Our target is LabA, the low amplitude and bright protein of Synechococcus elongatus: MAFRPSRLAIFIDGNNMFYAQQKNGWFFDPRRVLNYFANRPEIELVNAYWYTGLKDPQDQRGFRDALVSLGYTVRTKMLKEFHDESNGNRYFQRANLDIEIVIDMFNTVEQYDEIVLFSGDGDFERAIELLRAKQTHITVVSTDGMIARELRNATDRYIDLNDIRSFIEKTERPEPFVSAPVIAPA

And here is our starting design, a minibinder of 66 residues: KKLTRKDMEKIIRILEEIARKEGKEDGIESPDSIEAWELIEKMKTAFEKSPPDANISDILDWVYNN

Backbone model:
């Protein structure tokens, strides 16, 4: 009898994680995230998604290219400028990619056995409850003070970013390039 | 694990709740809110017109990519 690896998909809410990293005062390295969760023989990484808003089409170009070369699928949405007319302020930019994340989760549900969601947004509660009912194991990664209570209560496993900092923190010097091992045949 | 037609109904409701919250925060006329509701209506139409035995994941994939 041969063991089969668990098939893992990773979904990173880049906008939410930017604020979590600011709150914590340190930034994680997307390469080290992949290594931490997927560089093991019992895991087969089938998808890794990164979701981010862009100020303009050139925004984050180098970072996005680096993510793609690491194997991430990058989803983007242009930030929208909103005027707060009650205050006279005209500078307010936001993009919400929660719908895109949820669609990607269900569009690919047959491809994975478990997911890791990097977000503390309570809007995902009902989506992960449905995934759990379809026998998907859910890990949520966020940080204390930003994790919605309903999301934390709905997930199978919760990881605070600070608890895995030593494994995923961006360092002063670039990590040497390491190719992910190929575990499953084509 | 396959998505059932009941699962698709739940997914649509989940997406509608998210889009409704965006409308409350950003305004229902915001580009994000408009895009969200257009996508949801496209999904509802594709689901309504799909055969009873259609693979739900294929419907989601078609809607997202077309």
């Amino acid at each position: 009898m041969a063991f089969r690896p668990s098939r893992l998909a990773i979904f990173i809410d880049g906008n939410n994680m930017f604020y979590a990293q600011q709150k914590n005062g340190w930034f994680f390295d997307p390469r080290r995230v992949l290594n931490y969760f997927a560089n093991r023989p019992e895991i087969e990484l089938v998808n890794a998604y990164w979701y981010t808003g862009l100020k303009d089409p050139q925004d984050q170009r180098g970072f996005r290219d680096a993510l793609v070369s690491l194997g991430y699928t990058v989803r983007t949405k242009m930030l929208k400028e909103f005027h707060d007319e009650s205050n006279g302020n005209r500078y307010f930019q936001r993009a919400n990619l929660d719908i895109e994340i949820v669609i990607d989760m269900f569009n690919t549900v047959e491809q994975y056995d478990e997911i890791v969601l990097f977000s503390g947004d309570g809007d995902f509660e009902r989506a992960i409850e449905l995934l759990r009912a379809k026998q998907t194991h859910i890990t949520v990664v966020s940080t204390d003070g930003m994790i919605a209570r309903e999301l934390r209560n709905a997930t199978d496993r919760y990881i605070d970013l600070n608890d895995i900092r030593s494994f995923i923190e961006k360092t002063e010097r670039p990590e040497p390039f390491v190719s992910a091992p190929v575990i499953a045949p084509a | 694990k396959k998505l059932t037609r009941k699962d698709m109904e739940k997914i649509i409701r989940i997406l509608e709740e998210i889009a409704r919250k965006e409308g409350k925060e950003d305004g229902i006329e915001s580009p994000d809110s408009i895009e969200a509701w257009e996508l949801i209506e496209k999904m509802k139409t594709a689901f309504e017109k799909s055969p009873p035995d259609a693979n739900i994941s294929d419907i989601l994939d078609w809607v997202y990519n077309n």

Let's look at the site. Target helices present a hydrophobic strip of I99, V102, I103, F106 and L130, bordered by charged residues such as D104, D123, R126 and K134. The binder lays its first helix along this strip, while its other two helices reach I103 and F106. The structures and effects we'll discuss are a model's predictions, plausible but untested by experiment.

We begin with the binder mutations E22→T and S30→W, and predicted affinity falls slightly. The loop tryptophan lies against target F82 and R94, but the short threonine in helix 1 hardly reaches target N96, where glutamate rested. The added bulk may not repay that loss. The start remains the running best.

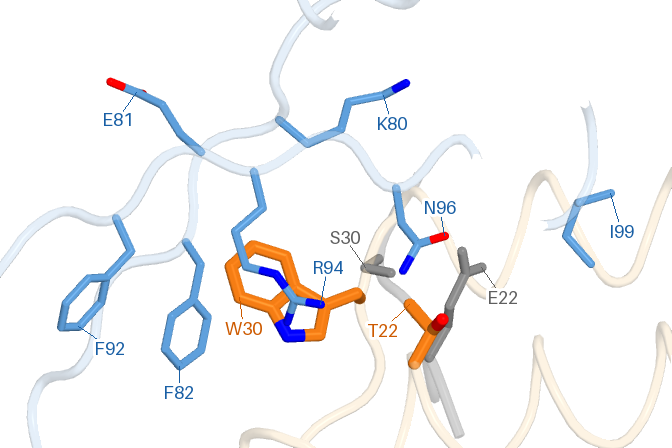
E22→T and S30→W near target F82, R94 and N96, with old side chains gray, new ones orange and target residues blue. Only one of the repeated predictions is pictured each time, with dashes for its possible hydrogen bonds; the text counts only contacts that most of the models share.

Next come D7→Y and N55→H. This mutant is far less likely to bind, by the model. Tyrosine reaches target F106 and L130 but gives up aspartate's salt bridge to target K134, and binder K1 loses several contacts nearby. Since loop position 55 was scarcely engaged, the lost charge pair is the likelier cause.

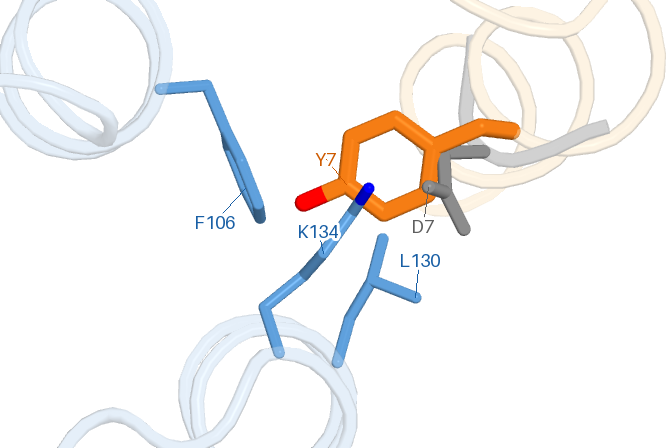
D7→Y beside target F106, L130 and K134.

With K2→H and Y64→R, predicted affinity rises, giving us a new running best. Position 2 keeps its backbone hydrogen bond to target K134. In helix 3, tyrosine leaned on target R75 and I103. Arginine keeps I103, adds E100 and forms a salt bridge with D104. Those target acids may offset the like charge of R75, though either mutation could be responsible.

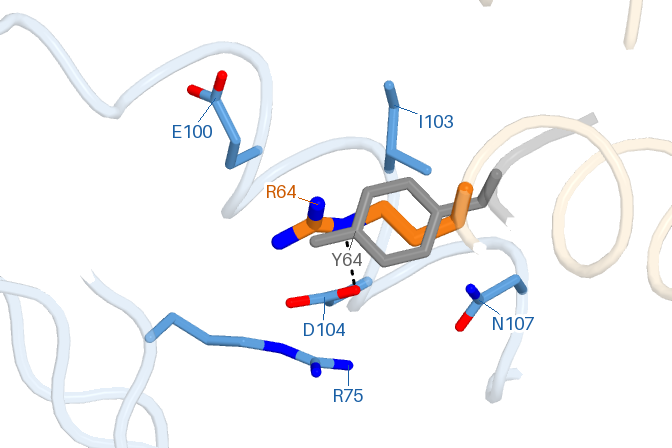
Y64→R among target R75, E100, I103 and D104.

Now take R64→A, which is predicted to be neutral. Alanine loses the salt bridge and only grazes target I103, so that bridge seems dispensable. Perhaps the previous gain came from removing tyrosine, or from binder H2. The running best keeps R64.

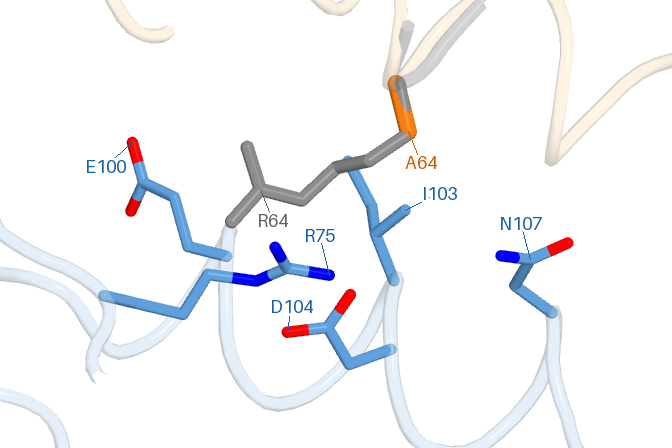
R64→A facing target E100, I103 and D104.

Back in helix 1, K21→R is predicted to be slightly beneficial, and we carry it forward. Both side chains form a salt bridge with target D123, which binder I18 now touches too. Arginine's broad, flat charged group may fit that carboxylate a little better.

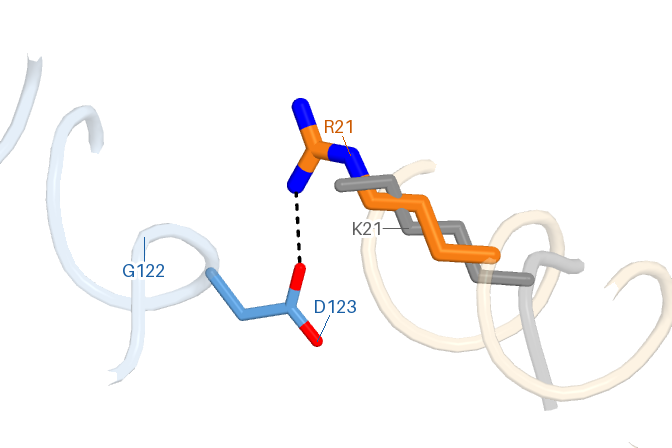
K21→R next to target G122 and D123.

What about I11→W with E35→K? Predicted affinity falls sharply. Isoleucine sat against target F106; tryptophan also presses on V102, A127, L130 and L131, and the binder shifts position. In helix 2, lysine forfeits glutamate's salt bridges to target K77 and K80. Crowding and charge reversal are both plausible causes, and we keep neither mutation.

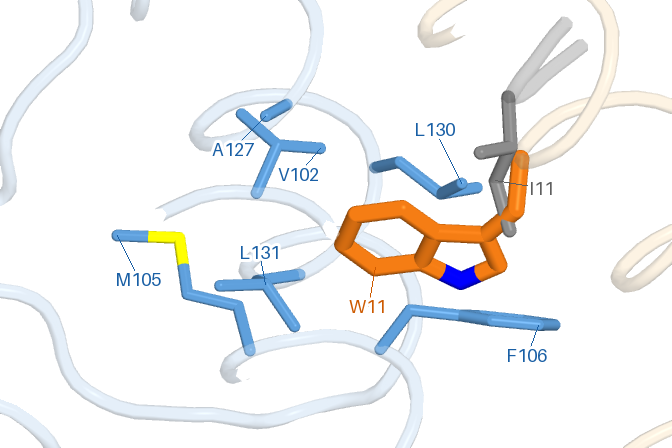
I11→W amid target V102, F106, A127, L130 and L131.

The mutant carrying L15→S and S57→V is more likely to bind, by the model, and becomes the running best. In helix 3, valine settles against target N107 and E110, which serine only brushed. In helix 1, position 15 keeps target I99 but lets go of V102 and I103. Valine's closer fit may outweigh that loss, but we can't separate the two effects.

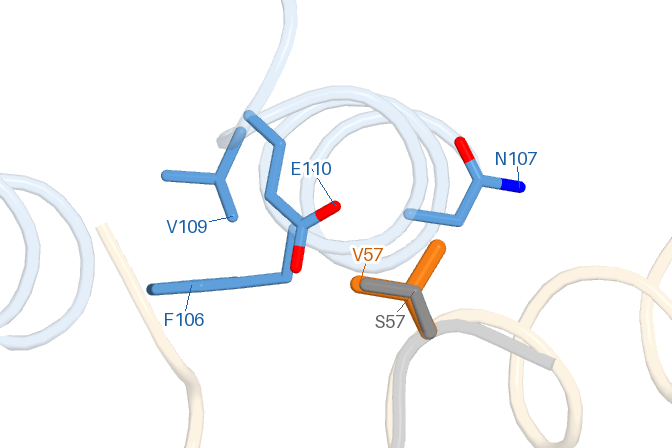
S57→V alongside target F106, N107 and E110.

Together, I14→M and I18→H are predicted to be deleterious, so both isoleucines stay. Methionine meets the same target residues, R126 and A127, although binder E17 loses its salt bridge to R126. Histidine adds hydrogen bonds to target N96 and D123, which may not cover the cost of burying a polar ring against target I99.

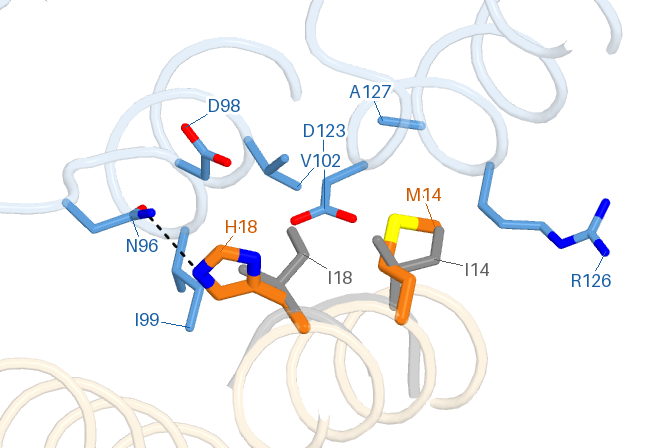
I14→M and I18→H near target N96, I99, D123 and R126.

Turning to helix 3, V57→L and V63→W bring a large fall in predicted affinity and are set aside. Leucine retains valine's partners and adds a backbone hydrogen bond to target N107. Tryptophan moves onto target I103, previously just within reach of position 63, while binder L60 loses its contact there. The big ring may be displacing a useful neighbor.

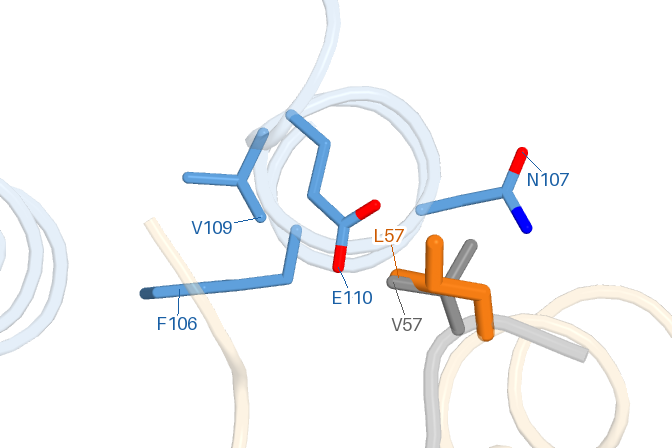
V57→L beside target N107 and E110.

In the N-terminal loop, L3→F and T4→D probably lower predicted affinity, and the running best stands. Phenylalanine touches target F106, V109 and K134, just as leucine did, and aspartate loses threonine's faint contact with K134. These small local changes offer no clear explanation.

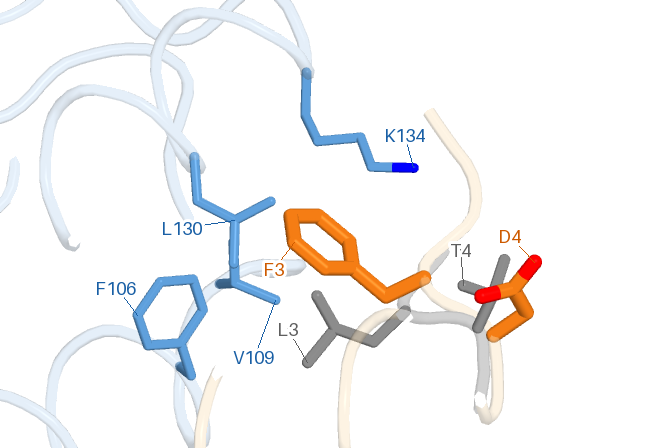
L3→F and T4→D by target F106, V109 and K134.

With D26→Q and I40→V, predicted affinity rises slightly, and both join the running best. Position 26, in helix 1, trades a salt bridge with target R94 for a hydrogen bond to Q93 in the same target loop. The smaller valine in helix 2 draws back from target I99. A neutral amide may suit that loop, though the contacts don't establish why the pair helps.

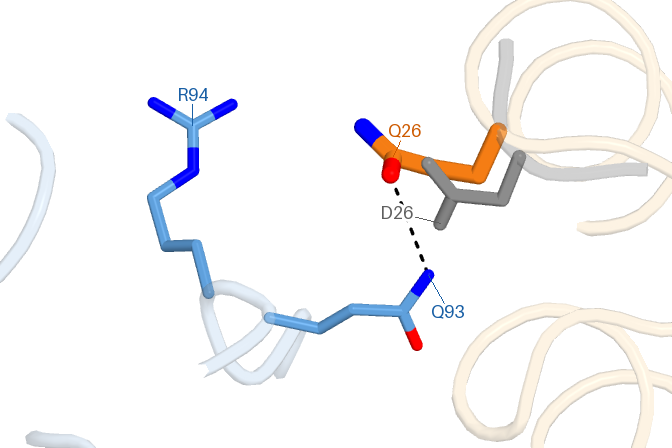
D26→Q with target Q93 and R94.

In helix 2, P31→Q and D32→M leave predicted affinity essentially unchanged. Proline rested on target K80 and Q93; glutamine hydrogen-bonds to the target backbone at M78 and K80. Methionine adds target K77 to aspartate's partners, A95 and N96. But binder E35 loses both salt bridges, so gains and losses may cancel. Neither mutation is kept.

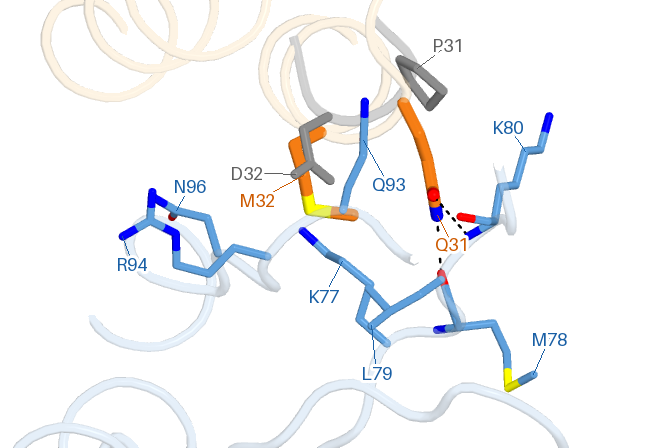
P31→Q and D32→M near target K77, M78, K80 and Q93.

Now consider I11→A and S30→L, a pair predicted to be strongly deleterious. Leucine adds loop contacts with target F82 and Q93, while alanine keeps target F106 but no longer reaches L130. A gap over the hydrophobic strip is a reasonable inference. Position 11 may need a medium-sized side chain, although both alanine and tryptophan came with a second mutation.

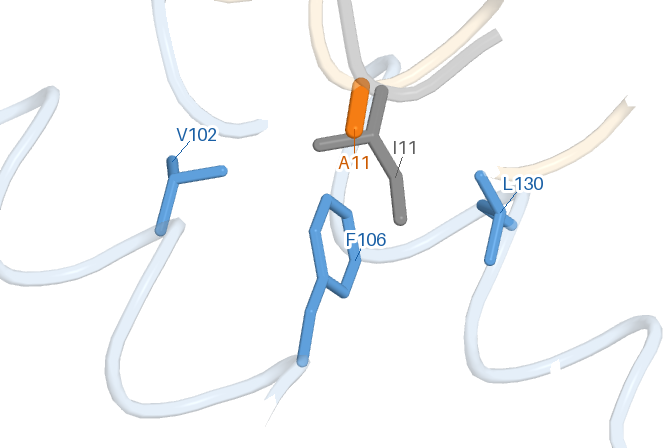
I11→A opposite target V102, F106 and L130.

Pairing L39→I with V57→L is predicted to be neutral, leaving the running best in place. In helix 2, isoleucine holds target I99 and E100 but loses I103, while leucine at 57 touches target E110 as well as N107. Its tolerance here suggests that V63→W caused the earlier fall.

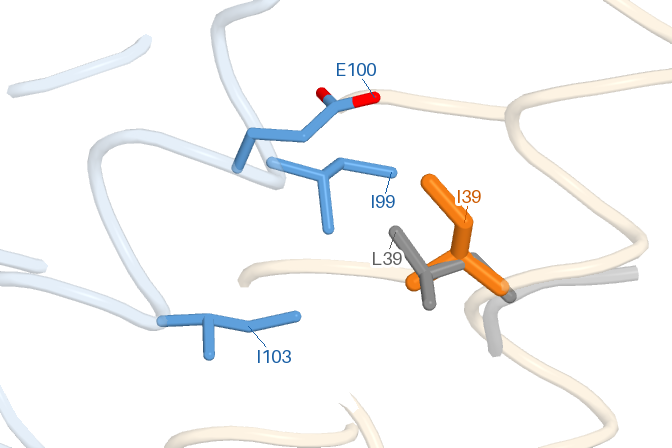
L39→I against target I99, E100 and I103.

So the best design overall carries K2→H, L15→S, K21→R, D26→Q, I40→V, S57→V and Y64→R. It has a confidently modelled interface and is predicted to be far more likely to bind than the start.

Here is its sequence: KHLTRKDMEKIIRISEEIARREGKEQGIESPDSIEAWELVEKMKTAFEKSPPDANIVDILDWVRNN

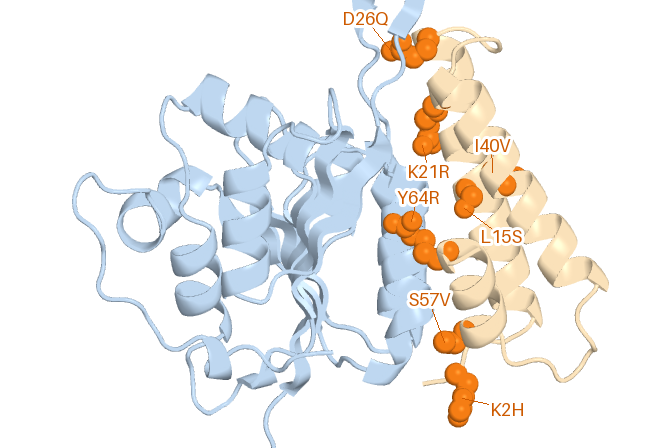
The final complex, with the target pale blue, the binder pale orange and side chains that differ from the start as orange spheres.

What, then, does LabA want from a binder? The predictions favor medium-sized aliphatic side chains along its hydrophobic strip, supplied by binder L3, I11, I14, I18, L39 and L60. Position 15 can be as small as serine, and 57 accepts valine or leucine. Around the rim, they favor complementary partners: binder D7 for target K134, binder R21 for target D123, binder E35 for target K77 and K80, and perhaps binder Q26 for target Q93. At binder position 64, arginine and alanine serve about equally.

Bearing in mind that most mutations came in pairs, the predictions argue against bulky aromatics at binder positions 7, 11 and 63, shrinking 11, a polar ring at 18, and a positive charge at 35. On this surface, extra contacts alone are a poor guide to predicted affinity.